# Comparing antibody variants against Death-on-curing protein

The target is bacterial Death-on-curing protein: MIEPEWILPSLVETIHQEQIDEHGGLAGVRDAGLLDSALARPRQLFSFGDPDLCDLAAAYAFGLARNHPFLDGNKRTAFVVCELFLVINKASLSADDETCIKTMLALASGSMTEQAYADWLRSVTRLVP

The starting antibody Fv, numbered sequentially along its heavy (H:) and light (L:) chains, is: VH: QVQLQESGPGLVKPSETLSLTCTVSGFDLDYNFWHWVRQAPGKGLEWLGVILNLRLAFYNTPFTSRLTISVDTSKNQFSLKLSSVTAADTAVYYCARGLQMLLLHWGQGTLVTVSS VL: EIVLTQSPDFQSVTPKEKVTITCRASQSVGSTLHWYQQKPDQSPKLLIKHASTLESGIPSRFSGSGSGTDFTLTINSLEAEDAATYYCQQMDDLQVTFGQGTKLEIK

Computed backbone of the complex, before any changes:
Amino acid sequence: MIEPEWILPSLVETIHQEQIDEHGGLAGVRDAGLLDSALARPRQLFSFGDPDLCDLAAAYAFGLARNHPFLDGNKRTAFVVCELFLVINKASLSADDETCIKTMLALASGSMTEQAYADWLRSVTRLVP
Amino acid sequence: QVQLQESGPGLVKPSETLSLTCTVSGFDLDYNFWHWVRQAPGKGLEWLGVILNLRLAFYNTPFTSRLTISVDTSKNQFSLKLSSVTAADTAVYYCARGLQMLLLHWGQGTLVTVSS
Amino acid sequence: EIVLTQSPDFQSVTPKEKVTITCRASQSVGSTLHWYQQKPDQSPKLLIKHASTLESGIPSRFSGSGSGTDFTLTINSLEAEDAATYYCQQMDDLQVTFGQGTKLEIK
Repeated sequence: MIEPEWILPSLVETIHQEQIDEHGGLAGVRDAGLLDSALARPRQLFSFGDPDLCDLAAAYAFGLARNHPFLDGNKRTAFVVCELFLVINKASLSADDETCIKTMLALASGSMTEQAYADWLRSVTRLVP
Repeated sequence: QVQLQESGPGLVKPSETLSLTCTVSGFDLDYNFWHWVRQAPGKGLEWLGVILNLRLAFYNTPFTSRLTISVDTSKNQFSLKLSSVTAADTAVYYCARGLQMLLLHWGQGTLVTVSS
Repeated sequence: EIVLTQSPDFQSVTPKEKVTITCRASQSVGSTLHWYQQKPDQSPKLLIKHASTLESGIPSRFSGSGSGTDFTLTINSLEAEDAATYYCQQMDDLQVTFGQGTKLEIK
């Protein structure tokens, strides 16, 4: 595939702050190394695998939700970043809020694998012309 | 295609609020980055700010106390308000659609003059 | 915060010549530097994204290179229509800044 537009790391931190401001919790980075690792995961998958956009979006979601780089709001931030990655690469996610919440909780808890999350994204995402 | 069109008063008095609207066609506002940039006569480009996902706005640091960017989804429009203007705010104002902070589609620009 | 300094500020150039414009950042921006062209009385237009990736529809005589703090826009075999002001742009820390501009005029 052609190299996608990557989410700016500073945008991820700002999205996190906004999620805390809107929904509450402790702001701030808990572990900068785990944040760097989470944000590197999609790029590494692109370099060494054969991903599509949904695989890369799922890598963002997995890294942020499972590495837990922020004090609070990791799941909310993971979903917003995941959806934003799809949008900036001309893909549109169509799923209701309840389903988005349930799948993110499953990903974060480990009951849904990264690959299963990517497969779910693929079933609810369409390319925009 | 994406089209952006700035509109608003071309003349604003000092100390008042400059108010501009960008009408967007070809894209919904929900999933895009919507920017304002200005250019004083004979000068370079100056980024003012951006709004994304209808809720989250970021402003160029010197403007944080004076600048508000907002959205009206019913009209597919986003707007700029710049308070307490002076002659230094005279410029051509552009709205733009961004891929994050990369400015892909630009409006034609509208000149706003701040004068008594 | 991040200052972009372009060189030269102005250049009078002959068609068919190779033209090089530089942009130096006050601190590293990685590869996240973009180039815009603004013709007289027109809106800016994106030419090159991420230092070296040519935007769709832009002629292949335009190219970009560099990373970190030093970046170059090159126009191979200049055309008369390339008379314009060129701006570099960075977007680190969600604070967009532009270089001061480089104006090219055709002799």

All structures and binding effects here are computed rather than measured.

## H:L99K

What happens to binding if we go with H:L99K?

Prediction: It gets much weaker. H:Leu99, in CDR-H3, rests against the target's Glu5 and Ile88, whereas the lysine variant has no reliable placement. Lysine could in principle pair with Glu5, but putting a charge beside Ile88 may cost more. The starting design remains the incumbent, our best so far.

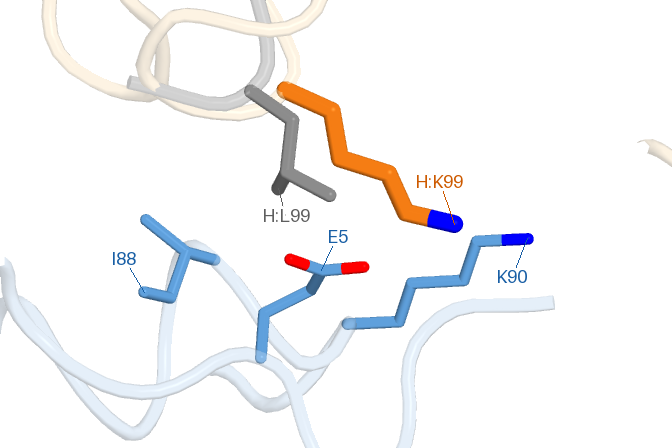
H:L99K is overlaid on the earlier pose, with the old side chain gray, the new one orange, and target Glu5, Ile88 and Lys90 blue. Each close-up shows one of several predicted models, with close polar atoms joined by dashes; only those that persist from model to model count as bonds in the text.

## L:L94V

Should we expect L:L94V to boost binding?

Prediction: Yes, a large boost is likely. Leucine and valine at this CDR-L3 position both touch the target helix at Ser10, Leu11 and Thr14. With valine, the backbone of L:Asp92 also gains a hydrogen bond to target Ser10, suggesting that the shorter side chain lets the loop settle closer. This variant becomes the incumbent.

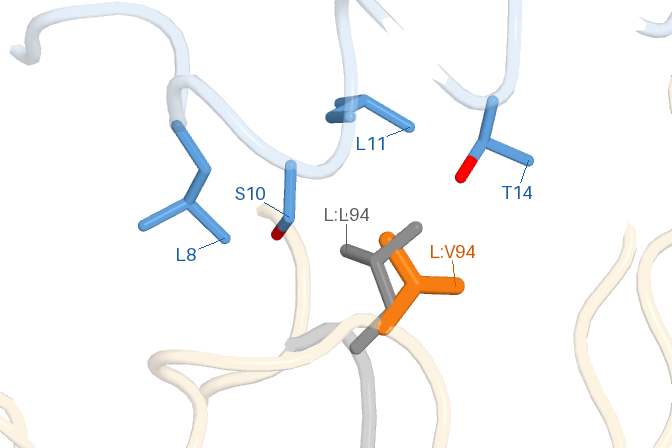
L:L94V is shown with target Leu8, Ser10, Leu11 and Thr14.

## H:Q100N

Is binding impaired by H:Q100N?

Prediction: Yes, severely. H:Gln100, in CDR-H3, hydrogen-bonds to the target backbone at Trp6 and Leu8 while nestling against Leu8, Leu11 and Ile88. Asparagine keeps the amide but is a carbon shorter, probably too short to reach the same partners. No convincing complex emerges, and glutamine stays.

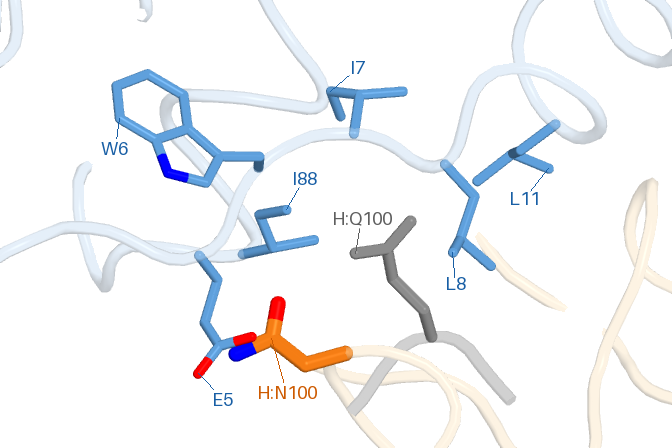
H:Q100N is overlaid on the earlier pose, near target Trp6, Leu8, Leu11 and Ile88.

## H:Y31F

Is it true that H:Y31F would impair recognition of the target?

Prediction: Not true; recognition stays about steady. In the incumbent, H:Tyr31 of CDR-H1 lies against target Ser92 and Val128, and phenylalanine does the same. The ring seems sufficient in this setting, but with no clear gain, tyrosine is kept.

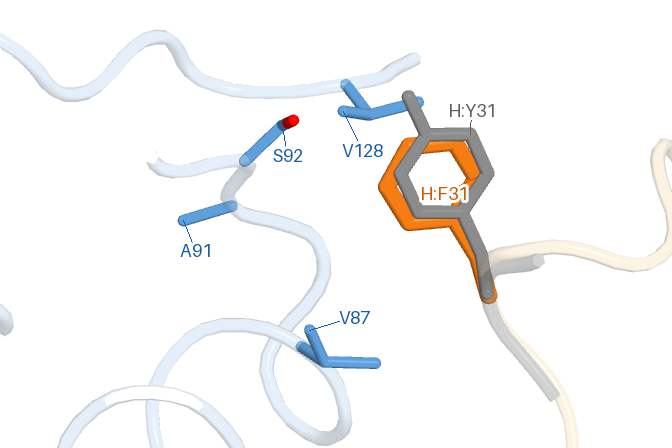
H:Y31F appears beside target Val87, Ala91, Ser92 and Val128.

## L:D93P

What happens to binding with L:D93P?

Prediction: It drops sharply. L:Asp93 only grazes target Ser10, so that contact hardly explains why the proline variant cannot be placed with confidence. Proline restricts the backbone and removes its amide hydrogen, which may distort CDR-L3 between the contacting residues L:Asp92 and L:Val94. The incumbent stands.

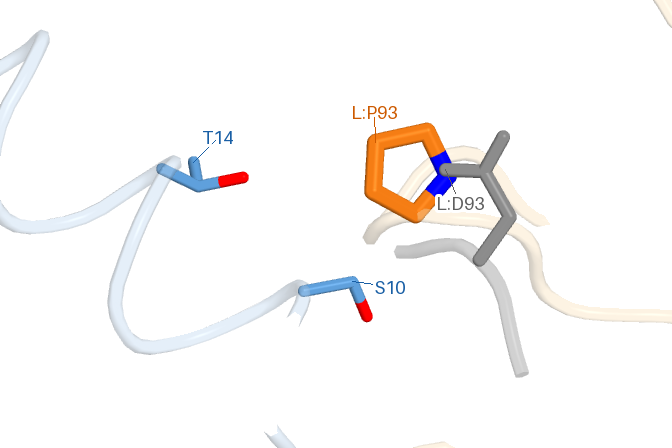
L:D93P is shown with target Ser10 and Thr14.

## L:M91L

Should we expect L:M91L to strengthen binding?

Prediction: No, expect a decline. L:Met91, in CDR-L3, leans on target Leu8. Leucine only brushes Leu8 and Ser10, and the hydrogen bond from the L:Asp92 backbone to Ser10 disappears. Methionine's longer, unbranched side chain may fit this spot better, and it is retained.

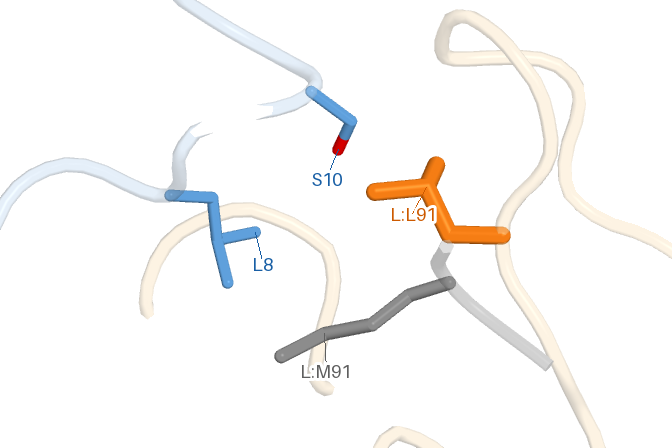
L:M91L is shown near target Leu8 and Ser10, with the old binder overlaid on the new pose.

## L:V94F

Does L:V94F impair binding?

Prediction: Yes, greatly. L:Val94 fits against target Ser10, Leu11 and Thr14, but phenylalanine leaves the binding mode uncertain. Together with the earlier leucine comparison, this suggests that space against the helix is tight and an aromatic ring overfills it. Valine stays.

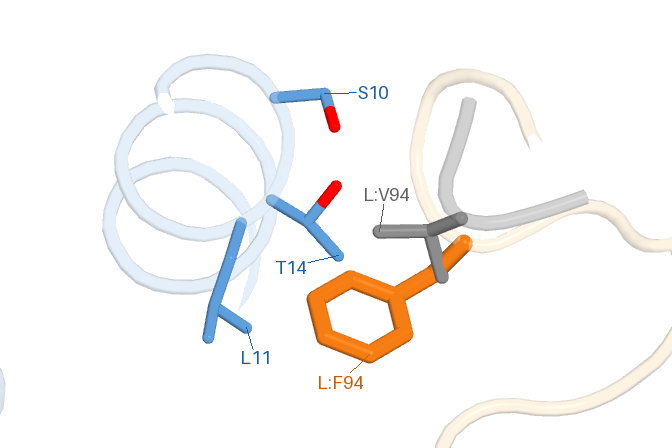
L:V94F appears beside target Ser10, Leu11 and Thr14.

## H:Q100D

Is it true that H:Q100D would hurt recognition?

Prediction: True, recognition would suffer badly. Glutamine reaches the target backbone at Trp6 and Leu8, while the aspartate variant finds no dependable fit. Aspartate is shorter, lacks a side-chain hydrogen-bond donor and would bring a charge near target Leu11 and Ile88, any of which could contribute. The incumbent is unchanged.

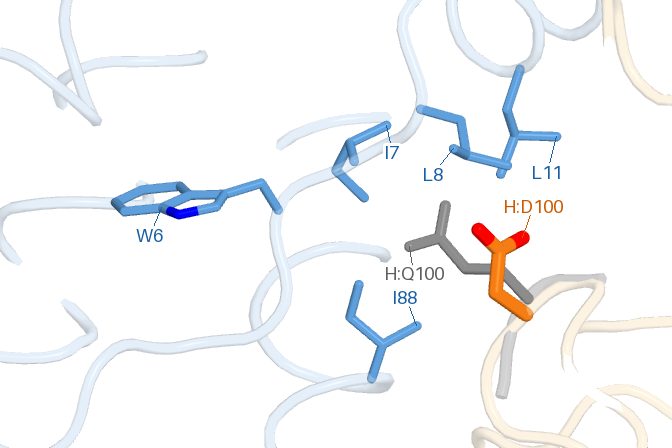
H:Q100D is overlaid on the earlier pose, near target Trp6, Leu8, Leu11 and Ile88.

## L:D92N

What happens to binding if we choose L:D92N?

Prediction: Nothing really; it is roughly unchanged. This CDR-L3 residue hydrogen-bonds to target Ser10 through its backbone, and asparagine keeps that bond, which likely explains why the charge is dispensable. Elsewhere, H:Leu56 loses touch with target Glu18 at no evident cost. The substitution is not carried forward.

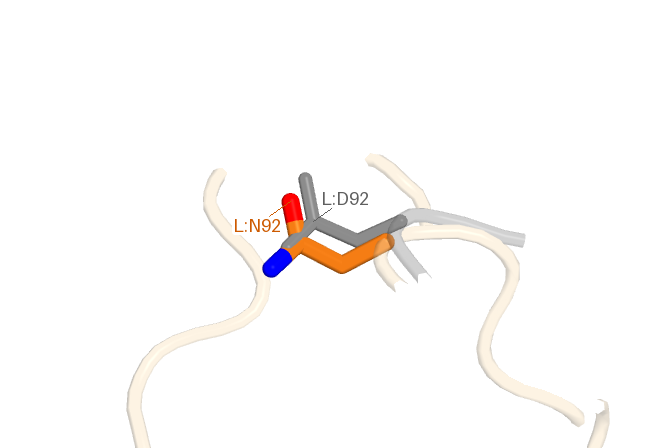
L:D92N is shown with no target residue close enough to draw.

## H:Q100M

Is H:Q100M likely to boost binding?

Prediction: No, expect a steep decline. Methionine has roughly glutamine's length but lacks the amide that bonds to target Trp6 and Leu8. The antibody adopts a different pose, with H:Met100 against target Val80 and Leu84 and its backbone hydrogen-bonded to Glu18. Length alone appears insufficient to hold the original arrangement, so glutamine stays.

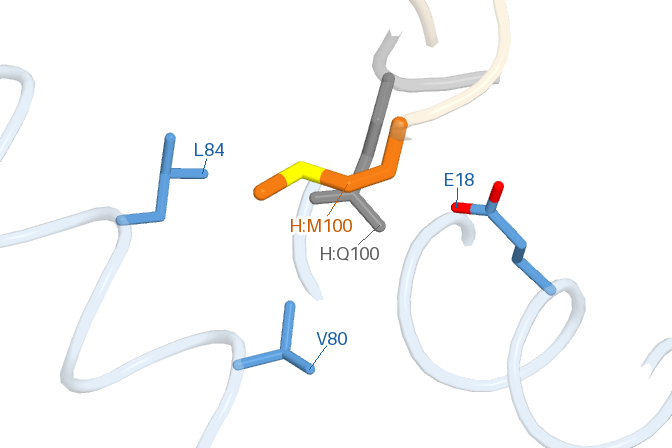
H:Q100M is shown near target Glu18, Val80 and Leu84, with the old binder overlaid on the new pose.

## H:N53M

Is binding impaired by H:N53M?

Prediction: Not at all; it is greatly enhanced. H:Asn53, in CDR-H2, only skims target Glu83 and Val87. Methionine settles against Glu83 and Leu84, plausibly because a longer, nonpolar side chain covers this largely hydrophobic helix face better. H:Phe58 also gains contact with target Ile15, while H:Gln100 loses contact with Leu11. This variant is the new incumbent.

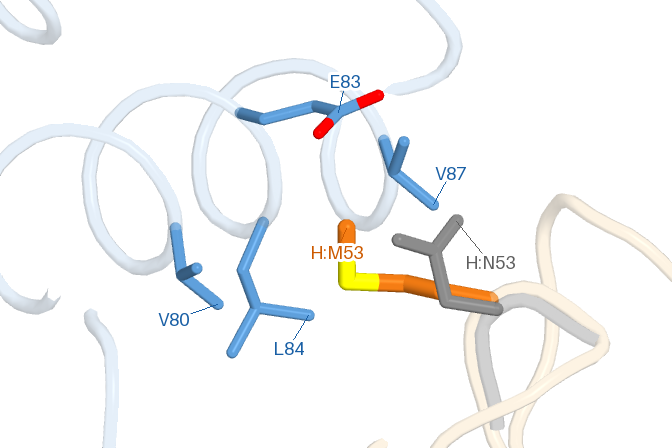
H:N53M appears beside target Val80, Glu83, Leu84 and Val87.

## H:D30L

Is it true that H:D30L would impair recognition?

Prediction: Not true; recognition would improve. H:Asp30, in CDR-H1, scarcely reaches target Val87, whereas leucine sits against it, a more natural partner for a nonpolar side chain. H:Arg55 also gains a salt bridge to target Glu83, which may contribute, although L:Met91 loses its contact with Leu8. The substitution joins the incumbent.

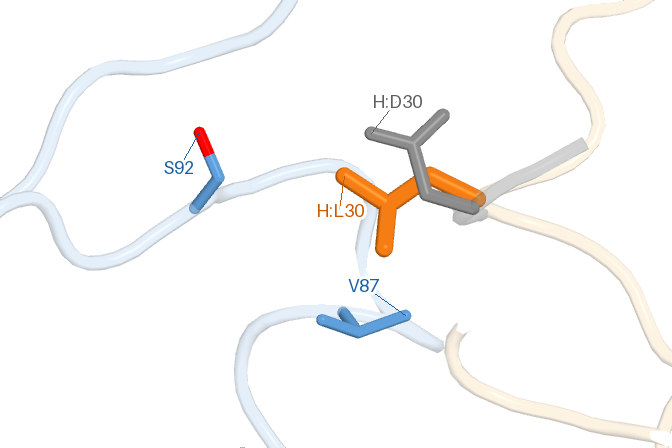
H:D30L is shown with target Val87 and Ser92.

## H:Q100V

What does H:Q100V do to binding?

Prediction: Binding gets far weaker. In the current incumbent, H:Gln100 hydrogen-bonds to target Glu5 and to the backbone of Trp6 and Leu8, and rests on Ile7. Valine's short, nonpolar side chain can make none of those bonds, a likely reason that no trustworthy pose results. Glutamine is kept.

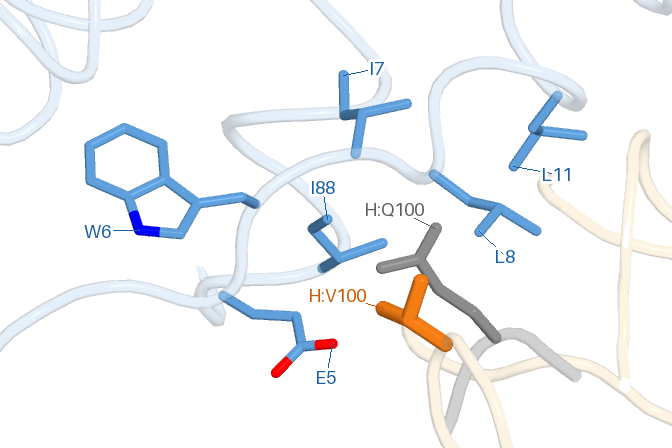
H:Q100V is overlaid on the earlier pose, near target Glu5, Trp6, Ile7 and Leu8.

## L:D92H

Should we expect a boost in binding from L:D92H?

Prediction: No, expect little change. Histidine, like aspartate, keeps the backbone hydrogen bond to target Ser10, again suggesting that the side chain matters little. H:Gln100 loses its hydrogen bond to target Glu5 without an apparent penalty. The incumbent stands.

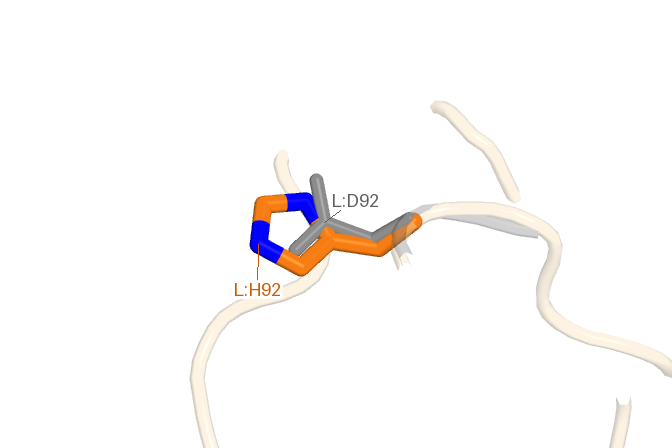
L:D92H is shown without target residues, as none lies near enough.

## H:F33W

Is binding weakened by H:F33W?

Prediction: Yes, drastically. H:Phe33, in CDR-H1, touches target Leu11, Leu84 and Ile88, spanning both helices of the site. With tryptophan, the complex is no longer well defined. The larger ring system probably does not fit between the helices, and phenylalanine stays.

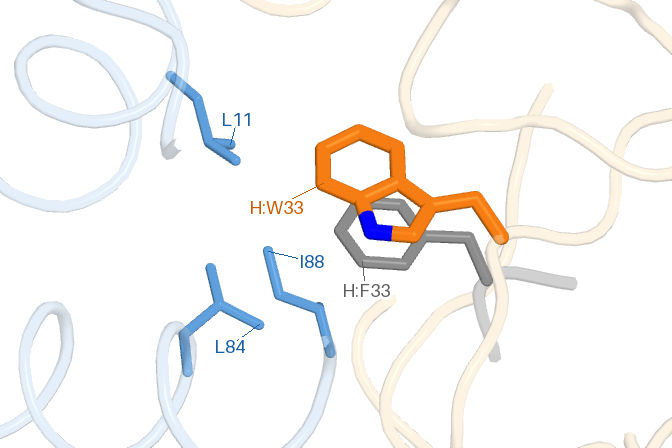
H:F33W appears beside target Leu11, Leu84 and Ile88.

## H:F58R

Is it true that H:F58R would impair recognition of the target?

Prediction: True, and by a wide margin. H:Phe58, in CDR-H2, covers target Leu11, Thr14, Ile15 and Glu18. Arginine retains only Thr14, and the pose shifts. H:Met53 now reaches target Val80 and H:Arg55 gains salt bridges to Glu18 and Glu22, but H:Tyr31 loses its hydrogen bond to Ser92 and its packing against Ser92 and Val128. The new contacts apparently cannot make up for those lost, so the incumbent remains.

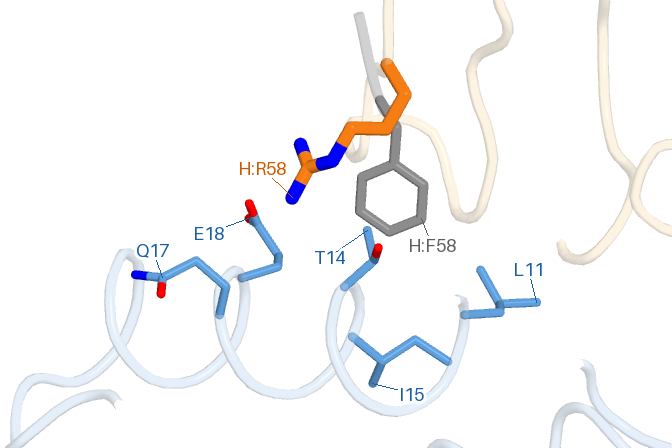
H:F58R is shown with target Leu11, Thr14, Ile15, Gln17 and Glu18.

## L:L94V + H:N53M + H:D30L

The best design overall carries L:L94V + H:N53M + H:D30L. It is predicted to bind far better than the start, and its interface is modelled with confidence.

Its sequence is: VH: QVQLQESGPGLVKPSETLSLTCTVSGFDLLYNFWHWVRQAPGKGLEWLGVILMLRLAFYNTPFTSRLTISVDTSKNQFSLKLSSVTAADTAVYYCARGLQMLLLHWGQGTLVTVSS VL: EIVLTQSPDFQSVTPKEKVTITCRASQSVGSTLHWYQQKPDQSPKLLIKHASTLESGIPSRFSGSGSGTDFTLTINSLEAEDAATYYCQQMDDVQVTFGQGTKLEIK

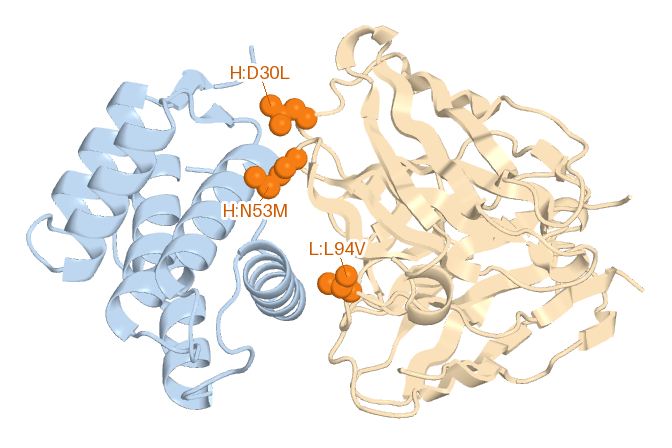
The whole final complex shows the target in pale blue and the binder in pale orange, with the side chains changed by L:L94V + H:N53M + H:D30L as orange spheres.

## What this target wants from a binder

The predictions favor well-sized nonpolar side chains across the target's two helices. H:Phe58 and the compact L:Val94 cover the helix bearing Leu11 and Thr14. On the other, H:Met53 and H:Leu52 meet Leu84, and H:Leu30 meets Val87. H:Phe33 bridges the two. At the edge, an aromatic ring at H:31 lies against target Ser92 and Val128, and H:Arg55 pairs with Glu83.

They also favor precise hydrogen bonding. H:Gln100 appears to need both its length and its amide to engage the target backbone at Trp6 and Leu8, since asparagine, aspartate, methionine and valine all fare far worse. L:92 reaches target Ser10 through its own backbone and accepts aspartate, asparagine or histidine.

The predictions argue against extra bulk at H:33 or L:94, positive charge in place of H:Leu99 or H:Phe58, proline at L:93 and, less strongly, leucine at L:91. They favor adding nonpolar contact where polar side chains fall just short of the target's Glu83 to Val87 stretch, while preserving the snug fit at the center.